# Reshaping an antibody interface with ribonuclease VapC

A tyrosine on a helix of the target, ribonuclease VapC, sits amid a site that combines hydrophobic side chains with several lysines and a glutamate. The binder is an antibody Fv. Every structure here is computed, and each effect on binding is a judgment drawn from how a prediction model rates the interface, not a measurement.

Target: MIGLDTNVLVRYIMQDEAKQAAKATKLIEGLTAQEPGFITLVSVVELVWVLSSSYDLAREQVVQALDVILRSKQLVVDQAEHVVRALRAYGAGSADFADCLIERTAVAAGCTKTMTFDVGASKTAGMTLIQ

Starting design: VH: EVQLQQSGTVLARPGASVKMSCEASGYIFQLSINHWVKQRPGQGLEWIGAINLYTGKPSYIQKFKGKAKLTAVTSTTSVYMELSSLTNEDSAVYYCTLSQLLTTREYWGQGTLVTVSA VL: EIVLTQSPVTLSVTPGDSVSLSCRASRDGDNYLHWFQQTSHESPRLLIKYASRLLSGIPSRFSGSGSGTDFTLSINSVETEDFGMYFCQQALEETSTFGGGTKLEIK

Folding the sequences together gives this model.
Amino acid sequence: MIGLDTNVLVRYIMQDEAKQAAKATKLIEGLTAQEPGFITLVSVVELVWVLSSSYDLAREQVVQALDVILRSKQLVVDQAEHVVRALRAYGAGSADFADCLIERTAVAAGCTKTMTFDVGASKTAGMTLIQ
Amino acid sequence: EVQLQQSGTVLARPGASVKMSCEASGYIFQLSINHWVKQRPGQGLEWIGAINLYTGKPSYIQKFKGKAKLTAVTSTTSVYMELSSLTNEDSAVYYCTLSQLLTTREYWGQGTLVTVSA
Amino acid sequence: EIVLTQSPVTLSVTPGDSVSLSCRASRDGDNYLHWFQQTSHESPRLLIKYASRLLSGIPSRFSGSGSGTDFTLSINSVETEDFGMYFCQQALEETSTFGGGTKLEIK
């Protein structure tokens, strides 16, 4: 099992740098369920940020890309069940993906609530606003 | 399963232009690259160009710059190739192909026959 | 752009023979070379990616080797359905090219 850095995933998904995209594609196509690639939680957050902020992809496009990754048998996503839930909240609302994932991972750790100053996160990411 | 359906046979005169289509069906992700390949009767394959379906950005091999024009609507599963200033050398079958994210398969259309005659 | 030269242009064999088809690149393309088969008037079929990775569903009598500029497609014990055209393709650069093809025909 090998780790995949965010930039490998970006090149693969966006195909915007021909040589690096070809190399990322060859690497990822060589992965199997027996020898998968691993995507850390930090890289998931960074990937969503890069796709949405640097490439101006719509939420729907970001969700589609992450859905394909999460369904792939050759890729293992850290805490995939919580990433899936965070992705659903991200796609259905206006909160940043990171906020959705912070909330989901806090619940997984046994937190009864996640406090925030961010009004948007309290409305659509499941957090509790500090008054 | 992805399937590529190309538009029908074209009979054209020299100097005209032709626009052909390639429509994908089945499960389609916008995260795809669409490629175009020319094959003259009894001859080999020539790569023409590709278009990134996320960005709409085309690329062409030098021979086909100014000859071929690739377009797509970013929200659709349809891609178009226009060939301009047709000559007898443009008489060929034109294939479109598609690669999807996280697959090793290439999907090929059935080809569009273009015949250029006076 | 990388020019691919395939040899021989035509190879006449009988079923059961083993053959090797050559593809040479004008400059180093690493192992980003793919092999296609085209039998009759159908669309080409991808056999091998990255010089040596045989695709699922392709018979094990097909194999590929090479890197850099010299590549080989091998068919161990040719079968009647193998007759047709074989093309190499390079795919490392923003643009791609095909070789001129090798015709595998019955002797």

H: and L: mark the antibody's heavy and light chains, each numbered sequentially; unprefixed residues, such as that tyrosine, Tyr12, belong to the target. Each mutant is built on and compared with the template, the best design so far.

## Mutant 1

H:L31S with L:Y32L is predicted to impair binding. In CDR-H1, serine gives up the leucine's contact with Ala65. In CDR-L1, L:Tyr32 lies across Ala22, Lys23 and Lys26, whereas leucine reaches only Lys26, and neighboring L:Asn31 loses its hydrogen bond to that lysine. Either loss of covered surface could be responsible.

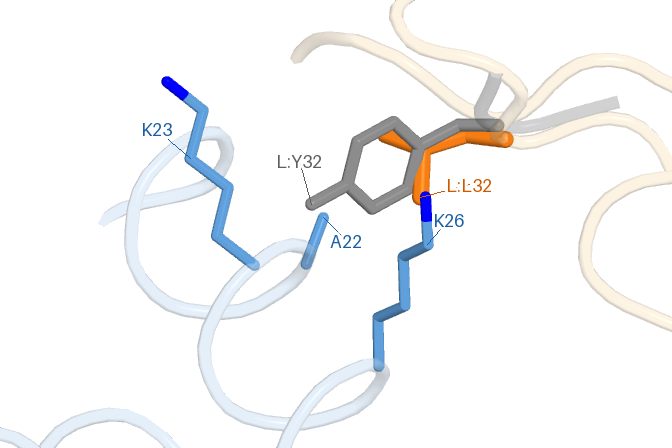
L:Y32L beside Ala22, Lys23 and Lys26, with the old side chain gray, the new one orange and target residues blue. The close-ups each come from a single predicted structure, whose polar contacts are dashed; the discussion ignores those that don't recur across predictions.

## Mutant 2

The CDR-H3 swaps H:T103D and H:T104P are predicted to be advantageous, and the mutant becomes the template. Both new residues only graze Glu29, while H:Leu102 gains contact with Ser72. Proline may steady the loop, but the contacts do little to explain the gain.

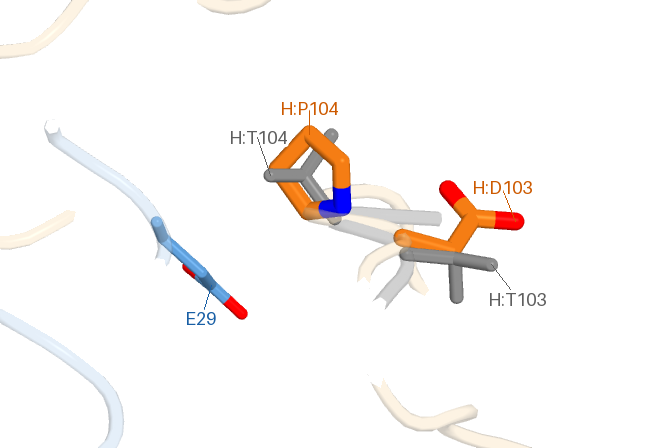
H:T103D and H:T104P near Glu29.

## Mutant 3

With H:N52D and H:Y54Q in CDR-H2, the antibody is predicted to bind much more weakly. Aspartate lacks the amide donor of H:Asn52, and the hydrogen bond to the Met14 backbone disappears. H:Tyr54 rests against Ile13, Met14, Leu57 and Gln61 and hydrogen-bonds with the last; glutamine retains only Leu57.

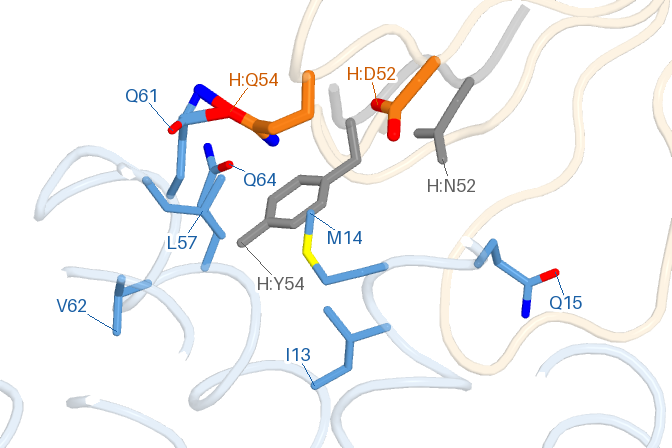
H:N52D and H:Y54Q with Ile13, Met14, Leu57 and Gln61.

## Mutant 4

H:Y54F with L:D30E is predicted to be tolerated, scoring about level with the template, which stays. Phenylalanine keeps Met14, Leu57 and Gln61 but loses Ile13 and the hydrogen bond to the Gln61 backbone. In CDR-L1, the longer glutamate forms a salt bridge with Lys23. The effects may be small or may cancel.

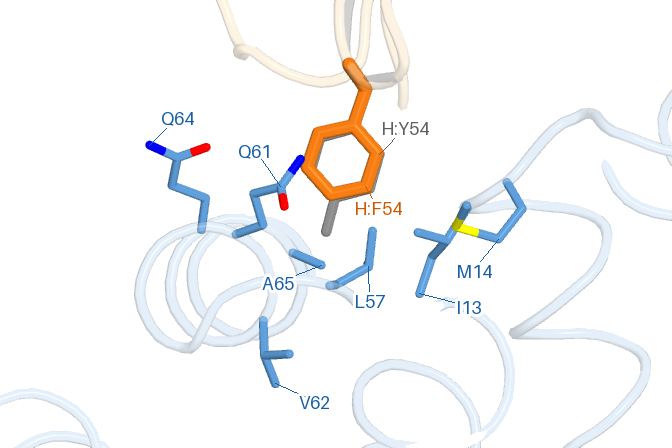
H:Y54F among Ile13, Met14, Leu57 and Gln61.

## Mutant 5

The combination of H:I33G, H:Y54D and L:Y32H scores below the template. Glycine removes the CDR-H1 contact with Gln15, and H:Asp54 touches only Met14, its charge probably ill suited to this hydrophobic patch. Histidine preserves the contacts of L:Tyr32 and adds a hydrogen bond to the Ala22 backbone, apparently too little to compensate.

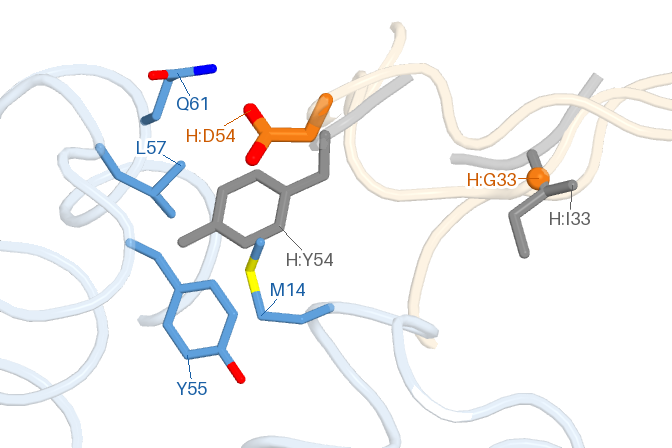
H:Y54D and H:I33G near Met14, Leu57 and Gln61, with the old binder overlaid on the new pose.

## Mutant 6

Together, H:I33T, H:L102R and H:P104S are predicted to be severely damaging. H:Leu102 in CDR-H3 nestles among Tyr12, Val68, Ser72 and Gln74, its backbone hydrogen-bonded to Tyr12. Arginine loses that bond and lies against Val68 and Arg71, suggesting that the pocket disfavors its charge. H:Ser104 touches Glu29, but the Gln15 contact and the bond from H:Asn52 to Met14 vanish.

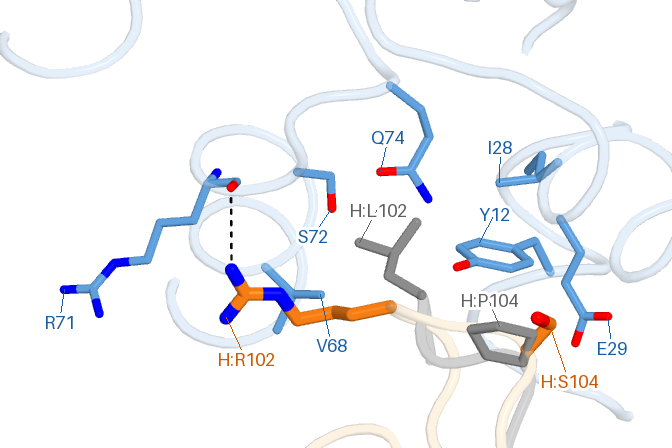
H:L102R and H:P104S with Tyr12, Glu29, Val68 and Arg71.

## Mutant 7

Carrying H:L102S and L:E93M, this mutant is predicted to bind worse. Serine hydrogen-bonds to Tyr12 and Ser72 but surrenders the leucine's packing, while the CDR-L3 methionine settles against Lys19. Polar bonds seem a poor substitute for filling the pocket.

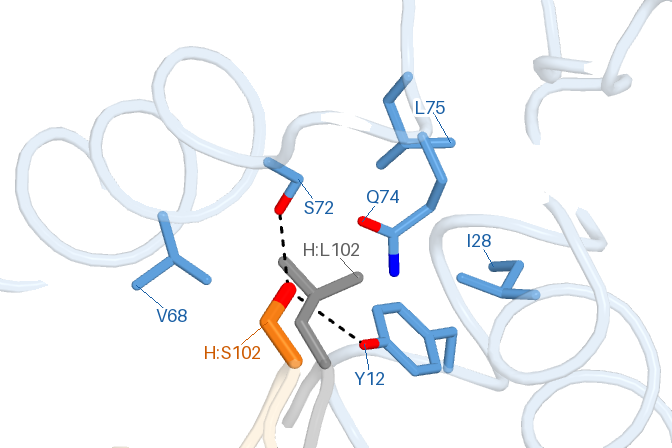
H:L102S beside Tyr12, Val68, Ser72 and Gln74.

## Mutant 8

L:Y32F with L:Y50S scores far below the template. Phenylalanine covers the same residues as L:Tyr32. In CDR-L2, however, serine replaces a ring that leans on Lys26 and hydrogen-bonds to Glu29, and it does neither. L:Asn31 and L:Arg53 also lose their bonds to Lys26. Removing L:Tyr50 is the likelier cause, though it is not tested alone.

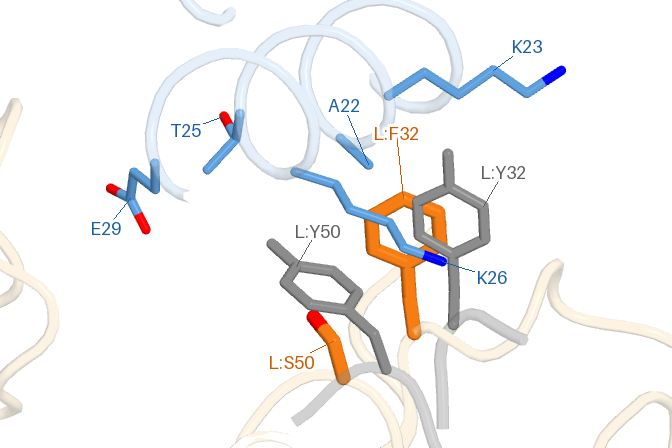
L:Y32F and L:Y50S along Ala22, Lys23, Lys26 and Glu29.

## Mutant 9

H:Y54W, H:L101K and H:L102M are jointly predicted to impair binding. Tryptophan, perhaps too bulky, loses Ile13, Met14 and the hydrogen bonds with Gln61. Lysine keeps the contacts of H:Leu101 with Tyr12 and Ile13 but brings a charge near them. Methionine trades Gln74 for Ile28 and Leu75, so it may not be at fault.

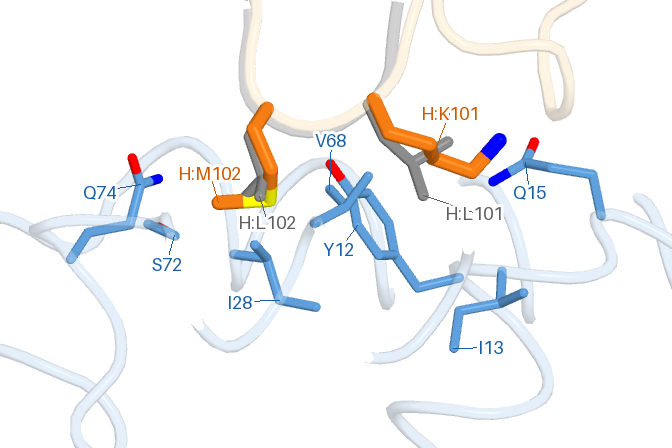
H:L101K and H:L102M with Tyr12, Ile13, Ile28 and Val68.

## Mutant 10

With H:F29N, H:L102F and L:D30E, the antibody is predicted to bind more tightly, and all three swaps enter the template. H:Phe102 keeps the backbone bond to Tyr12 and adds Ile28, Ile69 and Leu75, plausibly filling the pocket better than leucine. H:Asn29 in CDR-H1 newly touches Val68, and L:Glu30 pairs with Lys23. The credit cannot be divided among them.

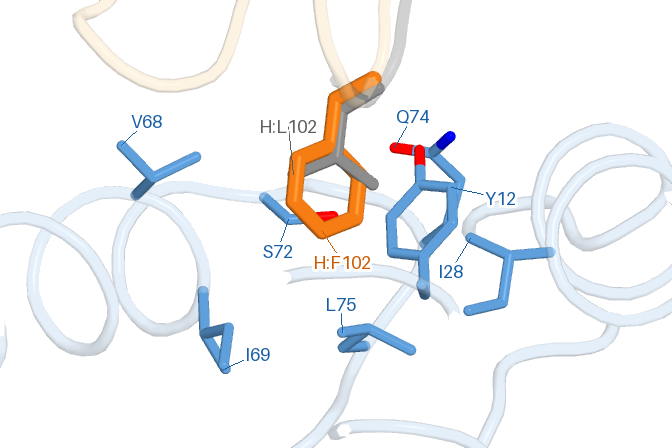
H:L102F among Tyr12, Ile28, Val68, Ile69 and Leu75.

## Mutant 11

The mutant combining H:Y54R, H:L101M and L:Y32D is predicted to bind far worse. Arginine keeps Met14 and Leu57 but loses Ile13 and Gln61, while methionine exchanges Ile13 for Val68. Aspartate merely brushes Lys26, and the Lys23 salt bridge goes too. A complementary charge apparently cannot replace a ring lying along the lysines' hydrocarbon stems.

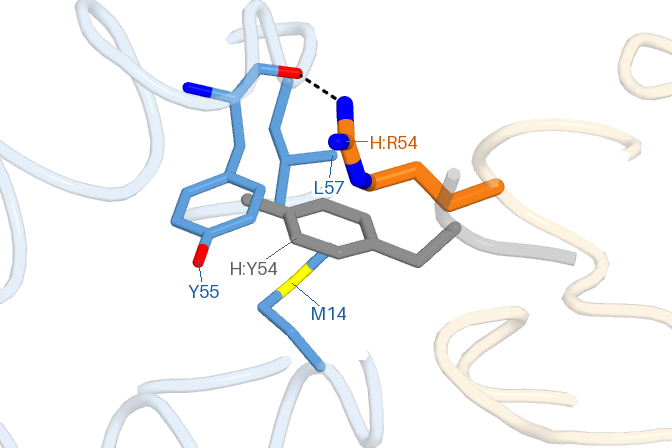
H:Y54R near Met14 and Leu57, with the old binder overlaid on the new pose.

## Mutant 12

H:P104G with L:Y32W is predicted to be damaging. Glycine, like proline, scarcely meets Glu29, and tryptophan covers the same residues as tyrosine, but L:Glu30 loses its salt bridge. A looser CDR-H3 or a crowded CDR-L1 could account for the result.

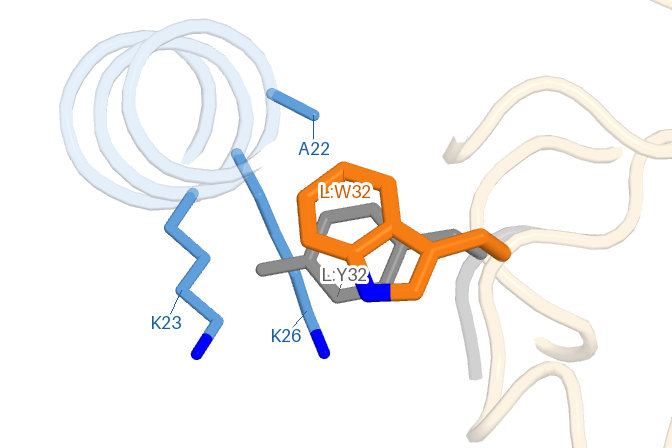
L:Y32W against Ala22, Lys23 and Lys26.

## Mutant 13

H:T55Y with L:Y50N is predicted to impair binding greatly. In the template, H:Thr55 of CDR-H2 skims Met14, while L:Tyr50 engages Lys26 and Glu29. The mutant cannot be placed reliably on the target, so its contacts offer no explanation.

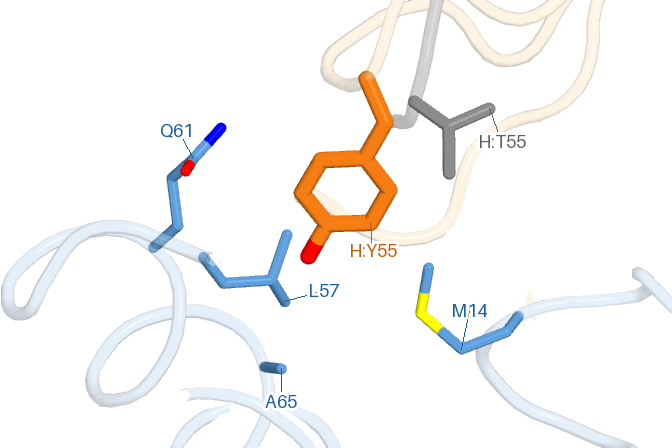
H:T55Y with Met14, Leu57, Gln61 and Ala65.

## Mutant 14

H:Y54F with H:L101A scores above the template and replaces it. Phenylalanine keeps the tyrosine's packing and its own backbone bond to Gln61, and adds Ala65. Alanine retains Tyr12 but releases Ile13, which H:Leu31 now touches. Since mutant 4 shows no gain with H:Y54F, the benefit may depend on the alanine or on the altered template.

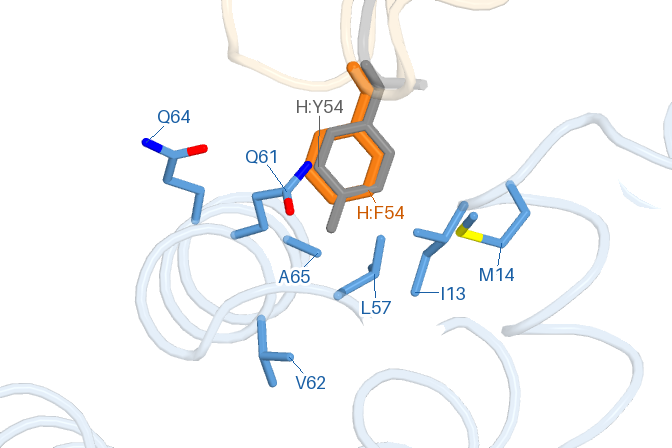
H:Y54F among Ile13, Met14, Leu57, Gln61 and Ala65.

## The resulting design

Mutant 14 is the best overall and is predicted to bind far better than the starting design, with a confidently modelled interface. It carries H:F29N, H:Y54F, H:L101A, H:L102F, H:T103D, H:T104P and L:D30E.

Final design: VH: EVQLQQSGTVLARPGASVKMSCEASGYINQLSINHWVKQRPGQGLEWIGAINLFTGKPSYIQKFKGKAKLTAVTSTTSVYMELSSLTNEDSAVYYCTLSQAFDPREYWGQGTLVTVSA VL: EIVLTQSPVTLSVTPGDSVSLSCRASRDGENYLHWFQQTSHESPRLLIKYASRLLSGIPSRFSGSGSGTDFTLSINSVETEDFGMYFCQQALEETSTFGGGTKLEIK

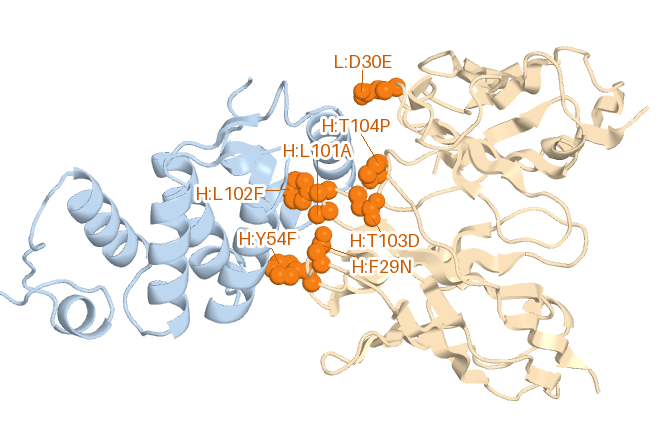
The whole complex, with the target pale blue, the binder pale orange and side chains that differ from the start as orange spheres.

## What VapC wants from a binder

Every mutant combines swaps, so preferences at single positions are inferences. On the heavy chain, the predictions favor two hydrophobic anchors: phenylalanine at H:102, in the pocket beside Tyr12, and phenylalanine or tyrosine at H:54, over Met14, Leu57 and Gln61. H:Asn52 supplies a hydrogen bond to the target's backbone, and alanine suffices at H:101.

On the light chain, they favor keeping L:Tyr32 and L:Tyr50 against the helix bearing Lys26, flanked by salt bridges from L:Glu30 to Lys23 and from L:Lys49 to Glu29. They disfavor charged or small polar residues at either heavy-chain anchor, glutamine or tryptophan at H:54, and every tested combination that replaces either of those light-chain tyrosines.